# Side-chain swaps in a minibinder against a type III restriction enzyme

Target, a type III restriction enzyme from Pseudomonadota, possibly a single domain of it: MIKNTIISLIASETGSDRAKFSWFKPAKGQFQIYYKLGTEQPEYVPDFVAETDSAIFMVETKARTDINTQEVQAKAAAAARWCKHASNHAATVGIKPWRYLLVSHDEITESKQLIDFIRFEVK

Starting minibinder, 65 residues: QKTPLERAEEIVKEGREETIRRAENGEQEYGSSDEPPKTLRRFLRLAFLMIEGQYVYLLEELEAQ

Predicted structure:
Amino acid sequence: MIKNTIISLIASETGSDRAKFSWFKPAKGQFQIYYKLGTEQPEYVPDFVAETDSAIFMVETKARTDINTQEVQAKAAAAARWCKHASNHAATVGIKPWRYLLVSHDEITESKQLIDFIRFEVK
Amino acid sequence: QKTPLERAEEIVKEGREETIRRAENGEQEYGSSDEPPKTLRRFLRLAFLMIEGQYVYLLEELEAQ
């Protein structure tokens, strides 16, 4: 439910009612992104994926107070590394890039558009 | 037993099969701006792009070990 709002905002990238987009909510085992947490390497499962004409966004939302925690940052670093490898490959075959967004819940309002979220990209 | 490349190919194959299974069983949450008949096709295309990215990522991670 909370994610439906940001999916709609991302989907309005072009500002057109007929803008094309698609999305899915990943499940465990699909991306298989692992991050280090102490002696463990748990799997990170992104909140959702949204494809627009310009890019494929891997998106995580978190409370403002949690964004800078060690675990959230470790997940973001692993996801950004995944997006970097996938984007480097995508460029060689003419496919749009993957971009990782870590967005605070308090930034998600009905007045926002995709351009308002790009500054939250983790590279 | 298996090379890193062979293991990556198996993981990608398993990921494809699992993604299709979830979509067929109504377990995959997805949507699009397109009309319903095209929505599954758009999801499958997007999922295959994810699987291609996963293949490259796994090769990098497996070979680093």

The site combined a target strand and its flanking loops (A19 to F31), a largely hydrophobic patch (F24, V49, I56, W98) and a helix (R81, W82, H85, H89). In the starting model, a short binder strand paired with the target strand, binder helix 2 ran across the patch to the target helix, and binder helix 1 reached the loop at target A27.

All structures and binding effects here were computed, and would need testing in the laboratory. Each step made one swap in the parent sequence, the best design up to that point.

## The target helix and the A27–Q30 loop

Step 1, E61→D near the end of binder helix 2, left predicted affinity about the same. Aspartate is one methylene shorter than glutamate but still formed the salt bridge with target R81, which probably explains the tolerance. The swap was not kept.

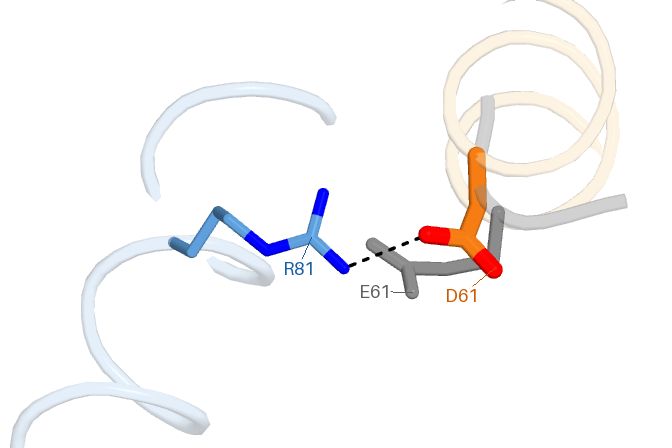
E61→D beside target R81, with the old side chain in gray, the new one in orange and target residues in blue. Dashes in these pictures mark polar contacts in a single prediction; the text counts only contacts that most of the models share.

Step 2, T19→S in binder helix 1, came out far behind in the prediction. Threonine had only grazed target Q30, and the variant could not be placed reliably on the target. So light a contact did not explain so large a loss.

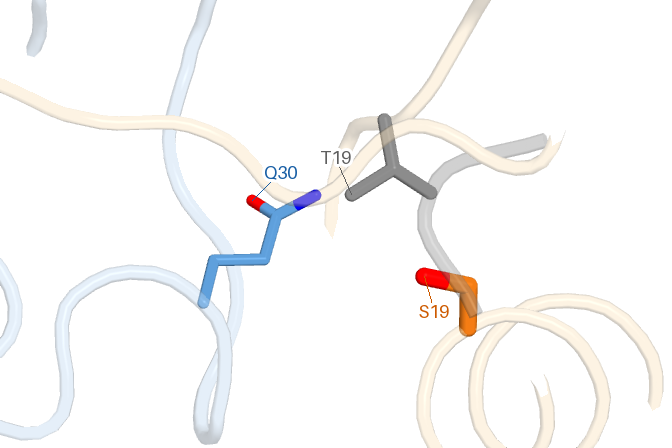
T19→S near target Q30, with the variant laid onto the parent's pose.

In step 3, E60→Y in binder helix 2 came out level with the parent sequence in the prediction and was not retained. Tyrosine rested against target H85 as glutamate had, suggesting that this contact did not depend on a negative charge.

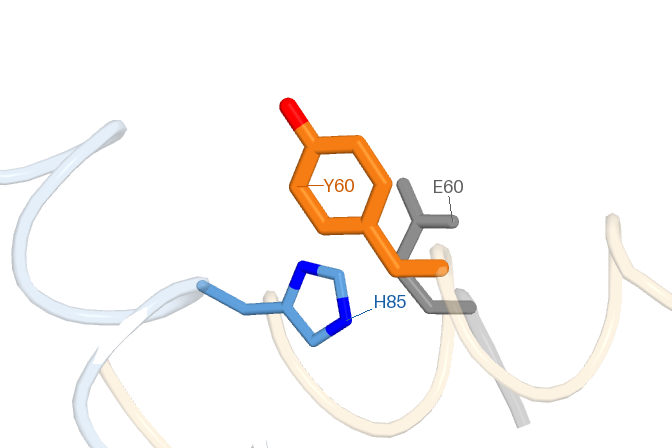
E60→Y beside target H85.

Step 4, Q28→R in the loop before the binder strand, was predicted to destabilize the complex greatly. Glutamine had hydrogen-bonded to target Q30 and the backbone of target K25, whereas the variant had no dependable binding arrangement. An amide both donates and accepts hydrogen bonds, a role that the longer, donor-only arginine side chain probably could not fill.

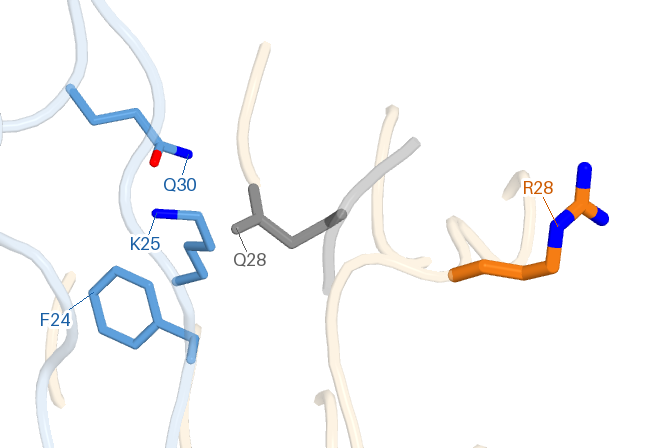
Q28→R near target F24, K25 and Q30, with the variant superimposed on the parent's pose.

## The hydrophobic patch

With M50→I in the middle of binder helix 2, step 5 gave a much lower predicted affinity. Methionine had lain against target F24, Q30, F31 and W98; isoleucine kept the aromatic contacts but not the one with Q30. Its shorter, β-branched side chain may have fitted this surface less well than flexible methionine.

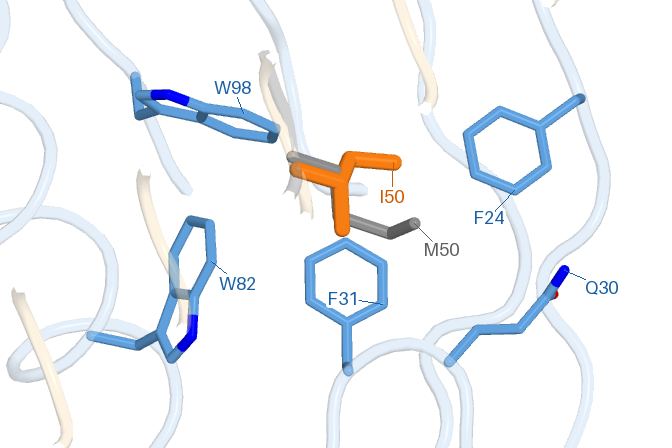
M50→I among target F24, Q30, F31, W82 and W98.

Step 6, L49→A at the neighboring binder position, came out ahead in the prediction and was carried forward. Leucine had contacted target I56 and I95, while alanine only brushed target W98. Elsewhere, binder E18 gained contact with target G29 and Q30, and binder R22 with Q30, which binder M50 no longer touched. Removing bulk may have let the binder settle with helix 1 closer to this loop.

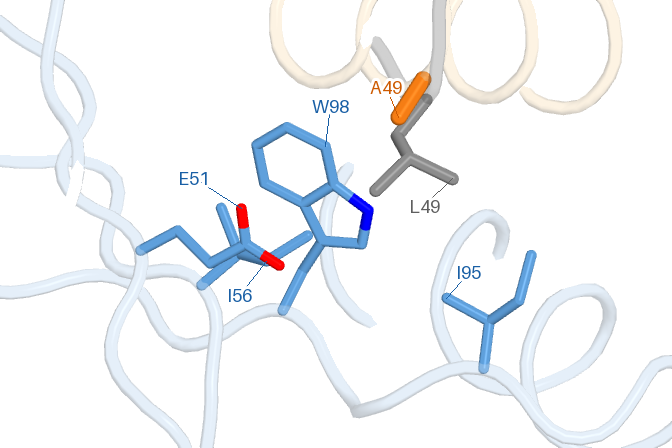
L49→A with target E51, I56, I95 and W98.

Step 7 put A49→F into the new parent sequence, and the variant was expected to be a much weaker binder. Phenylalanine restored contact with target I56 and I95, but the new contacts of binder E18 and R22 disappeared. Alanine thus outranked both larger residues, suggesting that bulk here cost more elsewhere than it gained locally.

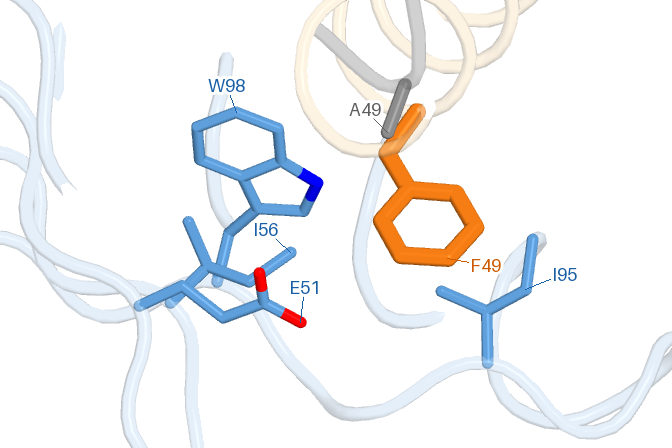
A49→F with target E51, I56, I95 and W98.

Step 8 tested M50→I alongside binder A49, and predicted affinity fell sharply. In this parent sequence, methionine reached target V49 and W82 as well as F24, F31 and W98. Isoleucine missed V49 and W82, supporting the inference that the position needed a long, unbranched side chain.

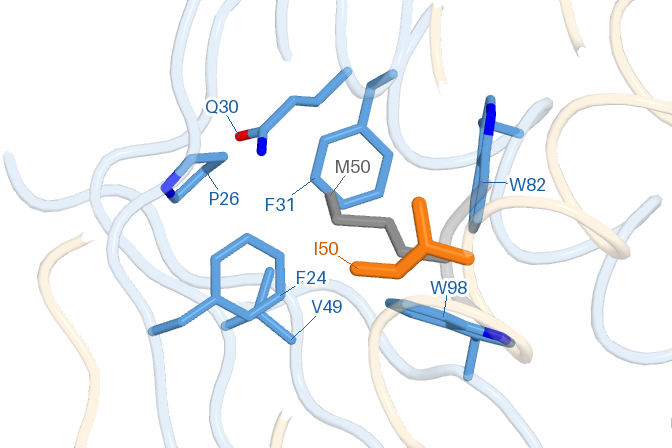
M50→I among target F24, P26, Q30, F31, V49, W82 and W98.

## The outer ends of the binder helices

Step 9, E61→G in binder helix 2, was predicted to destabilize the complex severely. The salt bridge with target R81 vanished, and glycine made no lasting contact in its place. Binder E18 and T19 also lost contacts with the target loop. The missing charge was a likely cause, perhaps compounded by glycine's poor helix propensity.

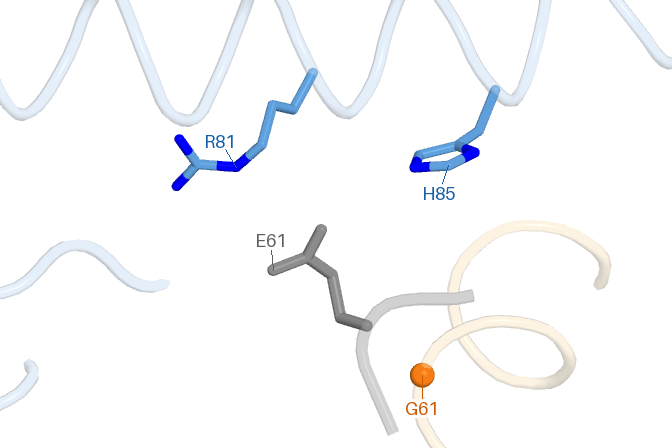
E61→G beside target R81 and H85.

In step 10, A8→I early in binder helix 1 lowered predicted affinity. Neither residue consistently touched the target, although binder E18 and R22 lost contact with target Q30. The effect was presumably indirect, with the larger side chain perhaps altering the binder's own packing.

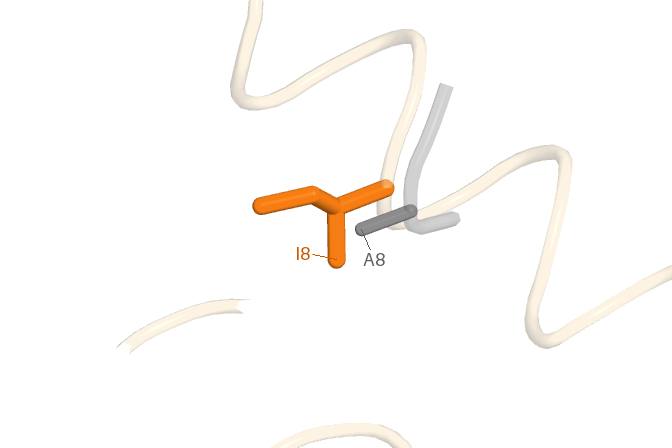
A8→I, with no target residue near enough to be drawn.

## The paired strand and polar rim

Step 11, G31→D in the binder strand, came out behind in the prediction. The backbone hydrogen bond with target W23 survived, and aspartate added contact with that residue, but binder E18 and R22 lost contacts with the target loop. A carboxylate is costly to shield from water, which may have made it a poor neighbor for tryptophan.

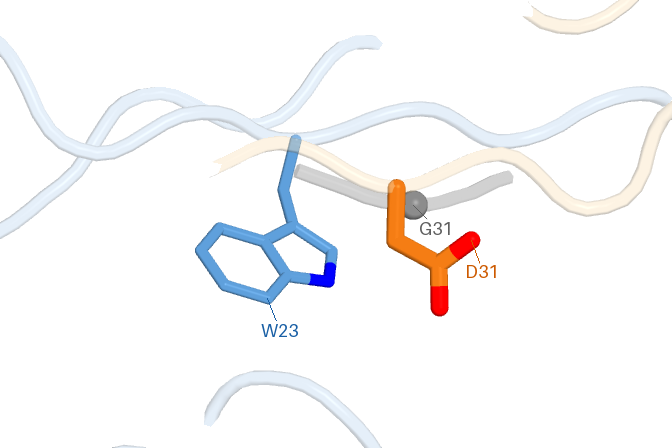
G31→D beside target W23.

After R22→T in binder helix 1, the step 12 variant was expected to be a far weaker binder. Arginine had lain against target A27 and Q30, whereas threonine scarcely reached Q30. The long side chain probably served to span the gap to this loop, since it made no salt bridge with the target.

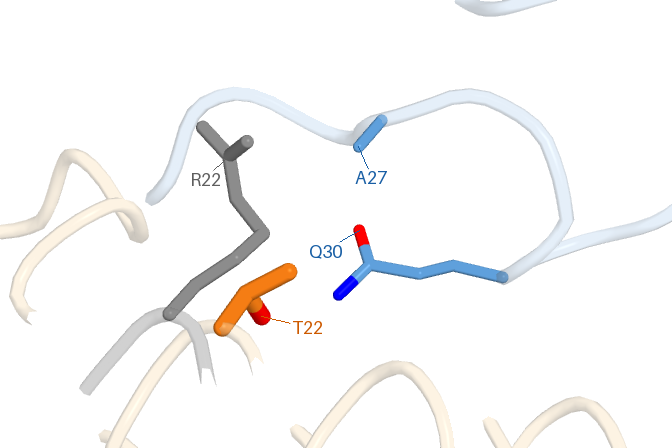
R22→T near target A27 and Q30.

Step 13 applied E61→D to the parent sequence carrying A49, and predicted affinity was much lower. Unlike in step 1, aspartate did not hold the salt bridge with target R81, or any other persistent target contact. If A49 had changed how the binder sat, glutamate's extra length may have become necessary. A swap tolerated in one background was therefore costly in another.

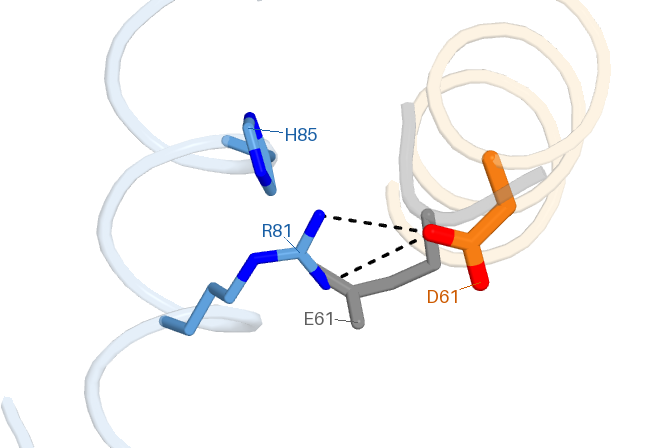
E61→D beside target R81 and H85.

Step 14, R42→V in binder helix 2, fell far behind in the prediction. Arginine had lightly touched target K20, F21, S22 and E51, and valine kept only a glancing contact with S22. Losing a positive charge near target E51 may have mattered, as may adding a β-branched residue to a helix, but these faint contacts did not settle the cause.

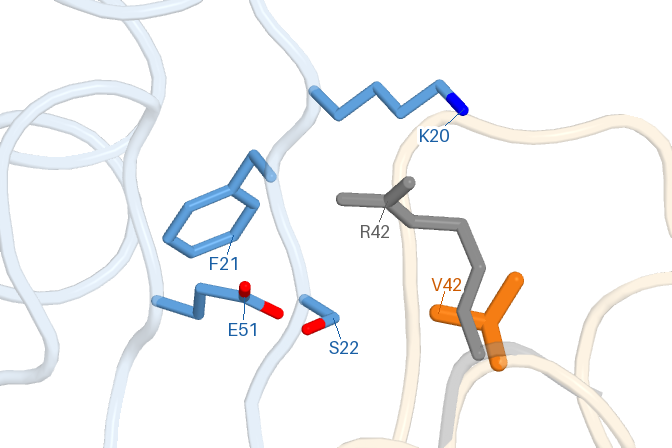
R42→V with target K20, F21, S22 and E51.

## The F31–Q32 loop and the binder framework

Step 15, I51→L in binder helix 2, was predicted to stabilize the complex and entered the parent sequence. Isoleucine had made no sustained contact with the target, while leucine settled against target F31. Binder R7 and E14 gained hydrogen bonds to target Q32, and binder I11 packed against it, although a few contacts elsewhere were lost. Because the two side chains are isomers, shape was the likely reason: leucine branches farther from the backbone and suits a helix better.

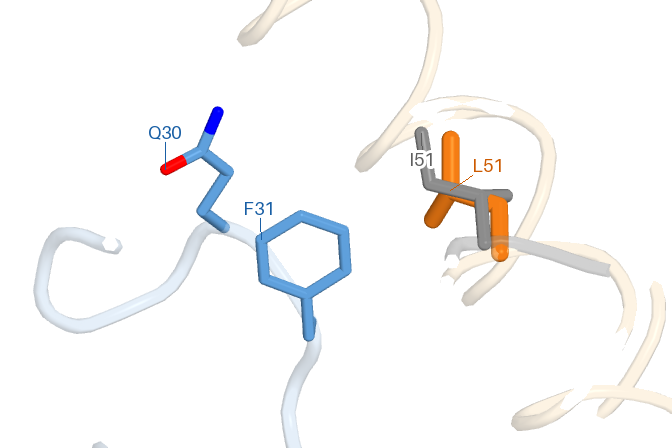
I51→L beside target Q30 and F31.

Step 16 introduced A8→I alongside binder A49 and L51, and it came out behind in the prediction. Position 8 still made no regular contact with the target, but binder R7 and E14 lost their hydrogen bonds to target Q32. As in step 10, the added bulk may have displaced helix 1.

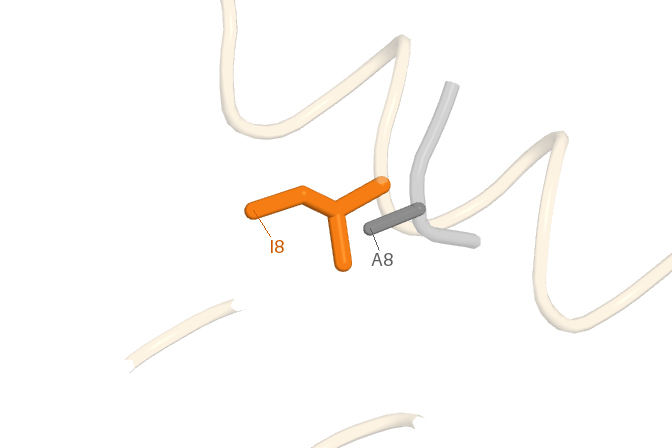
A8→I, with no target residue within drawing distance.

In step 17, P37→R at the start of binder helix 2 gave a much lower predicted affinity. Neither residue engaged the target steadily, so direct contacts offered no explanation. Binder R7, E14 and E18 lost contacts with the target loop, suggesting that rigid proline had helped orient the helices.

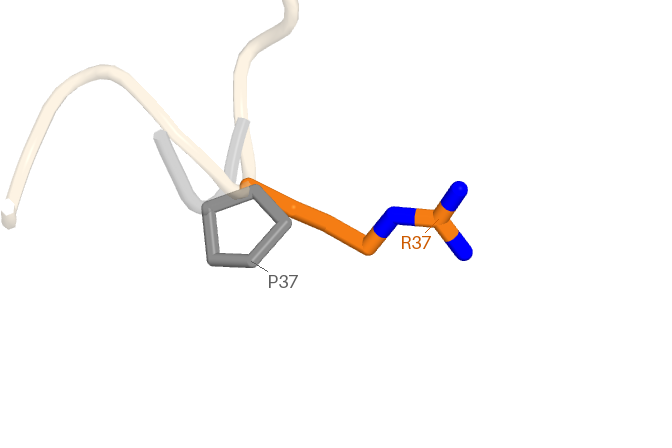
P37→R, with no target residue close enough to be shown.

## The assembled interface

The best design carried L49→A/I51→L, from steps 6 and 15. It came out far ahead of the starting design in the prediction, and its interface was modelled with confidence.

Final sequence: QKTPLERAEEIVKEGREETIRRAENGEQEYGSSDEPPKTLRRFLRLAFAMLEGQYVYLLEELEAQ

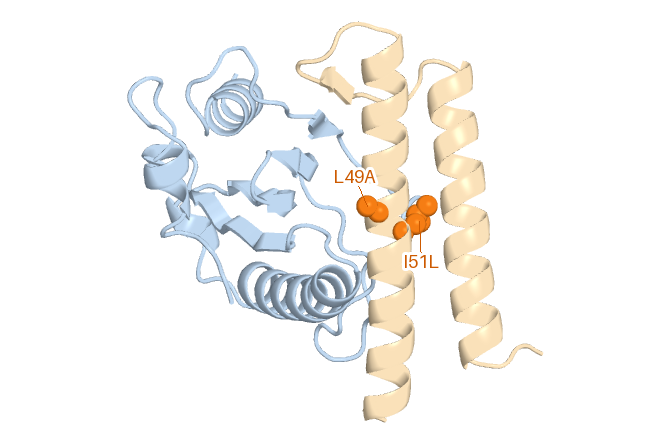
The whole final complex, with the target in pale blue, the binder in pale orange and the changed side chains, A49 and L51, as orange spheres.

The predictions favored a close hydrophobic fit along binder helix 2: small alanine at 49, flexible methionine at 50 among the target's aromatic residues, and leucine at 51 against target F31. Binder F43, L46 and A47 covered target F24, and binder Y57 lay against the target helix, though none of these was varied.

Around this center, they favored glycine at binder position 31 in the paired strand and glutamine at 28 for hydrogen bonds to target K25 and Q30. Long side chains did best at the binder's rim, with arginine at 22 and 42 and glutamate at 61 reaching target R81. Binder position 60 accepted either glutamate or tyrosine.

The predictions argued against bulk at binder positions 8 and 49, β-branching at 50 and 51, and shorter side chains at 22, 42 and, once A49 was present, 61. They also favored keeping binder T19 and P37, where swaps were costly despite little or no direct contact with the target.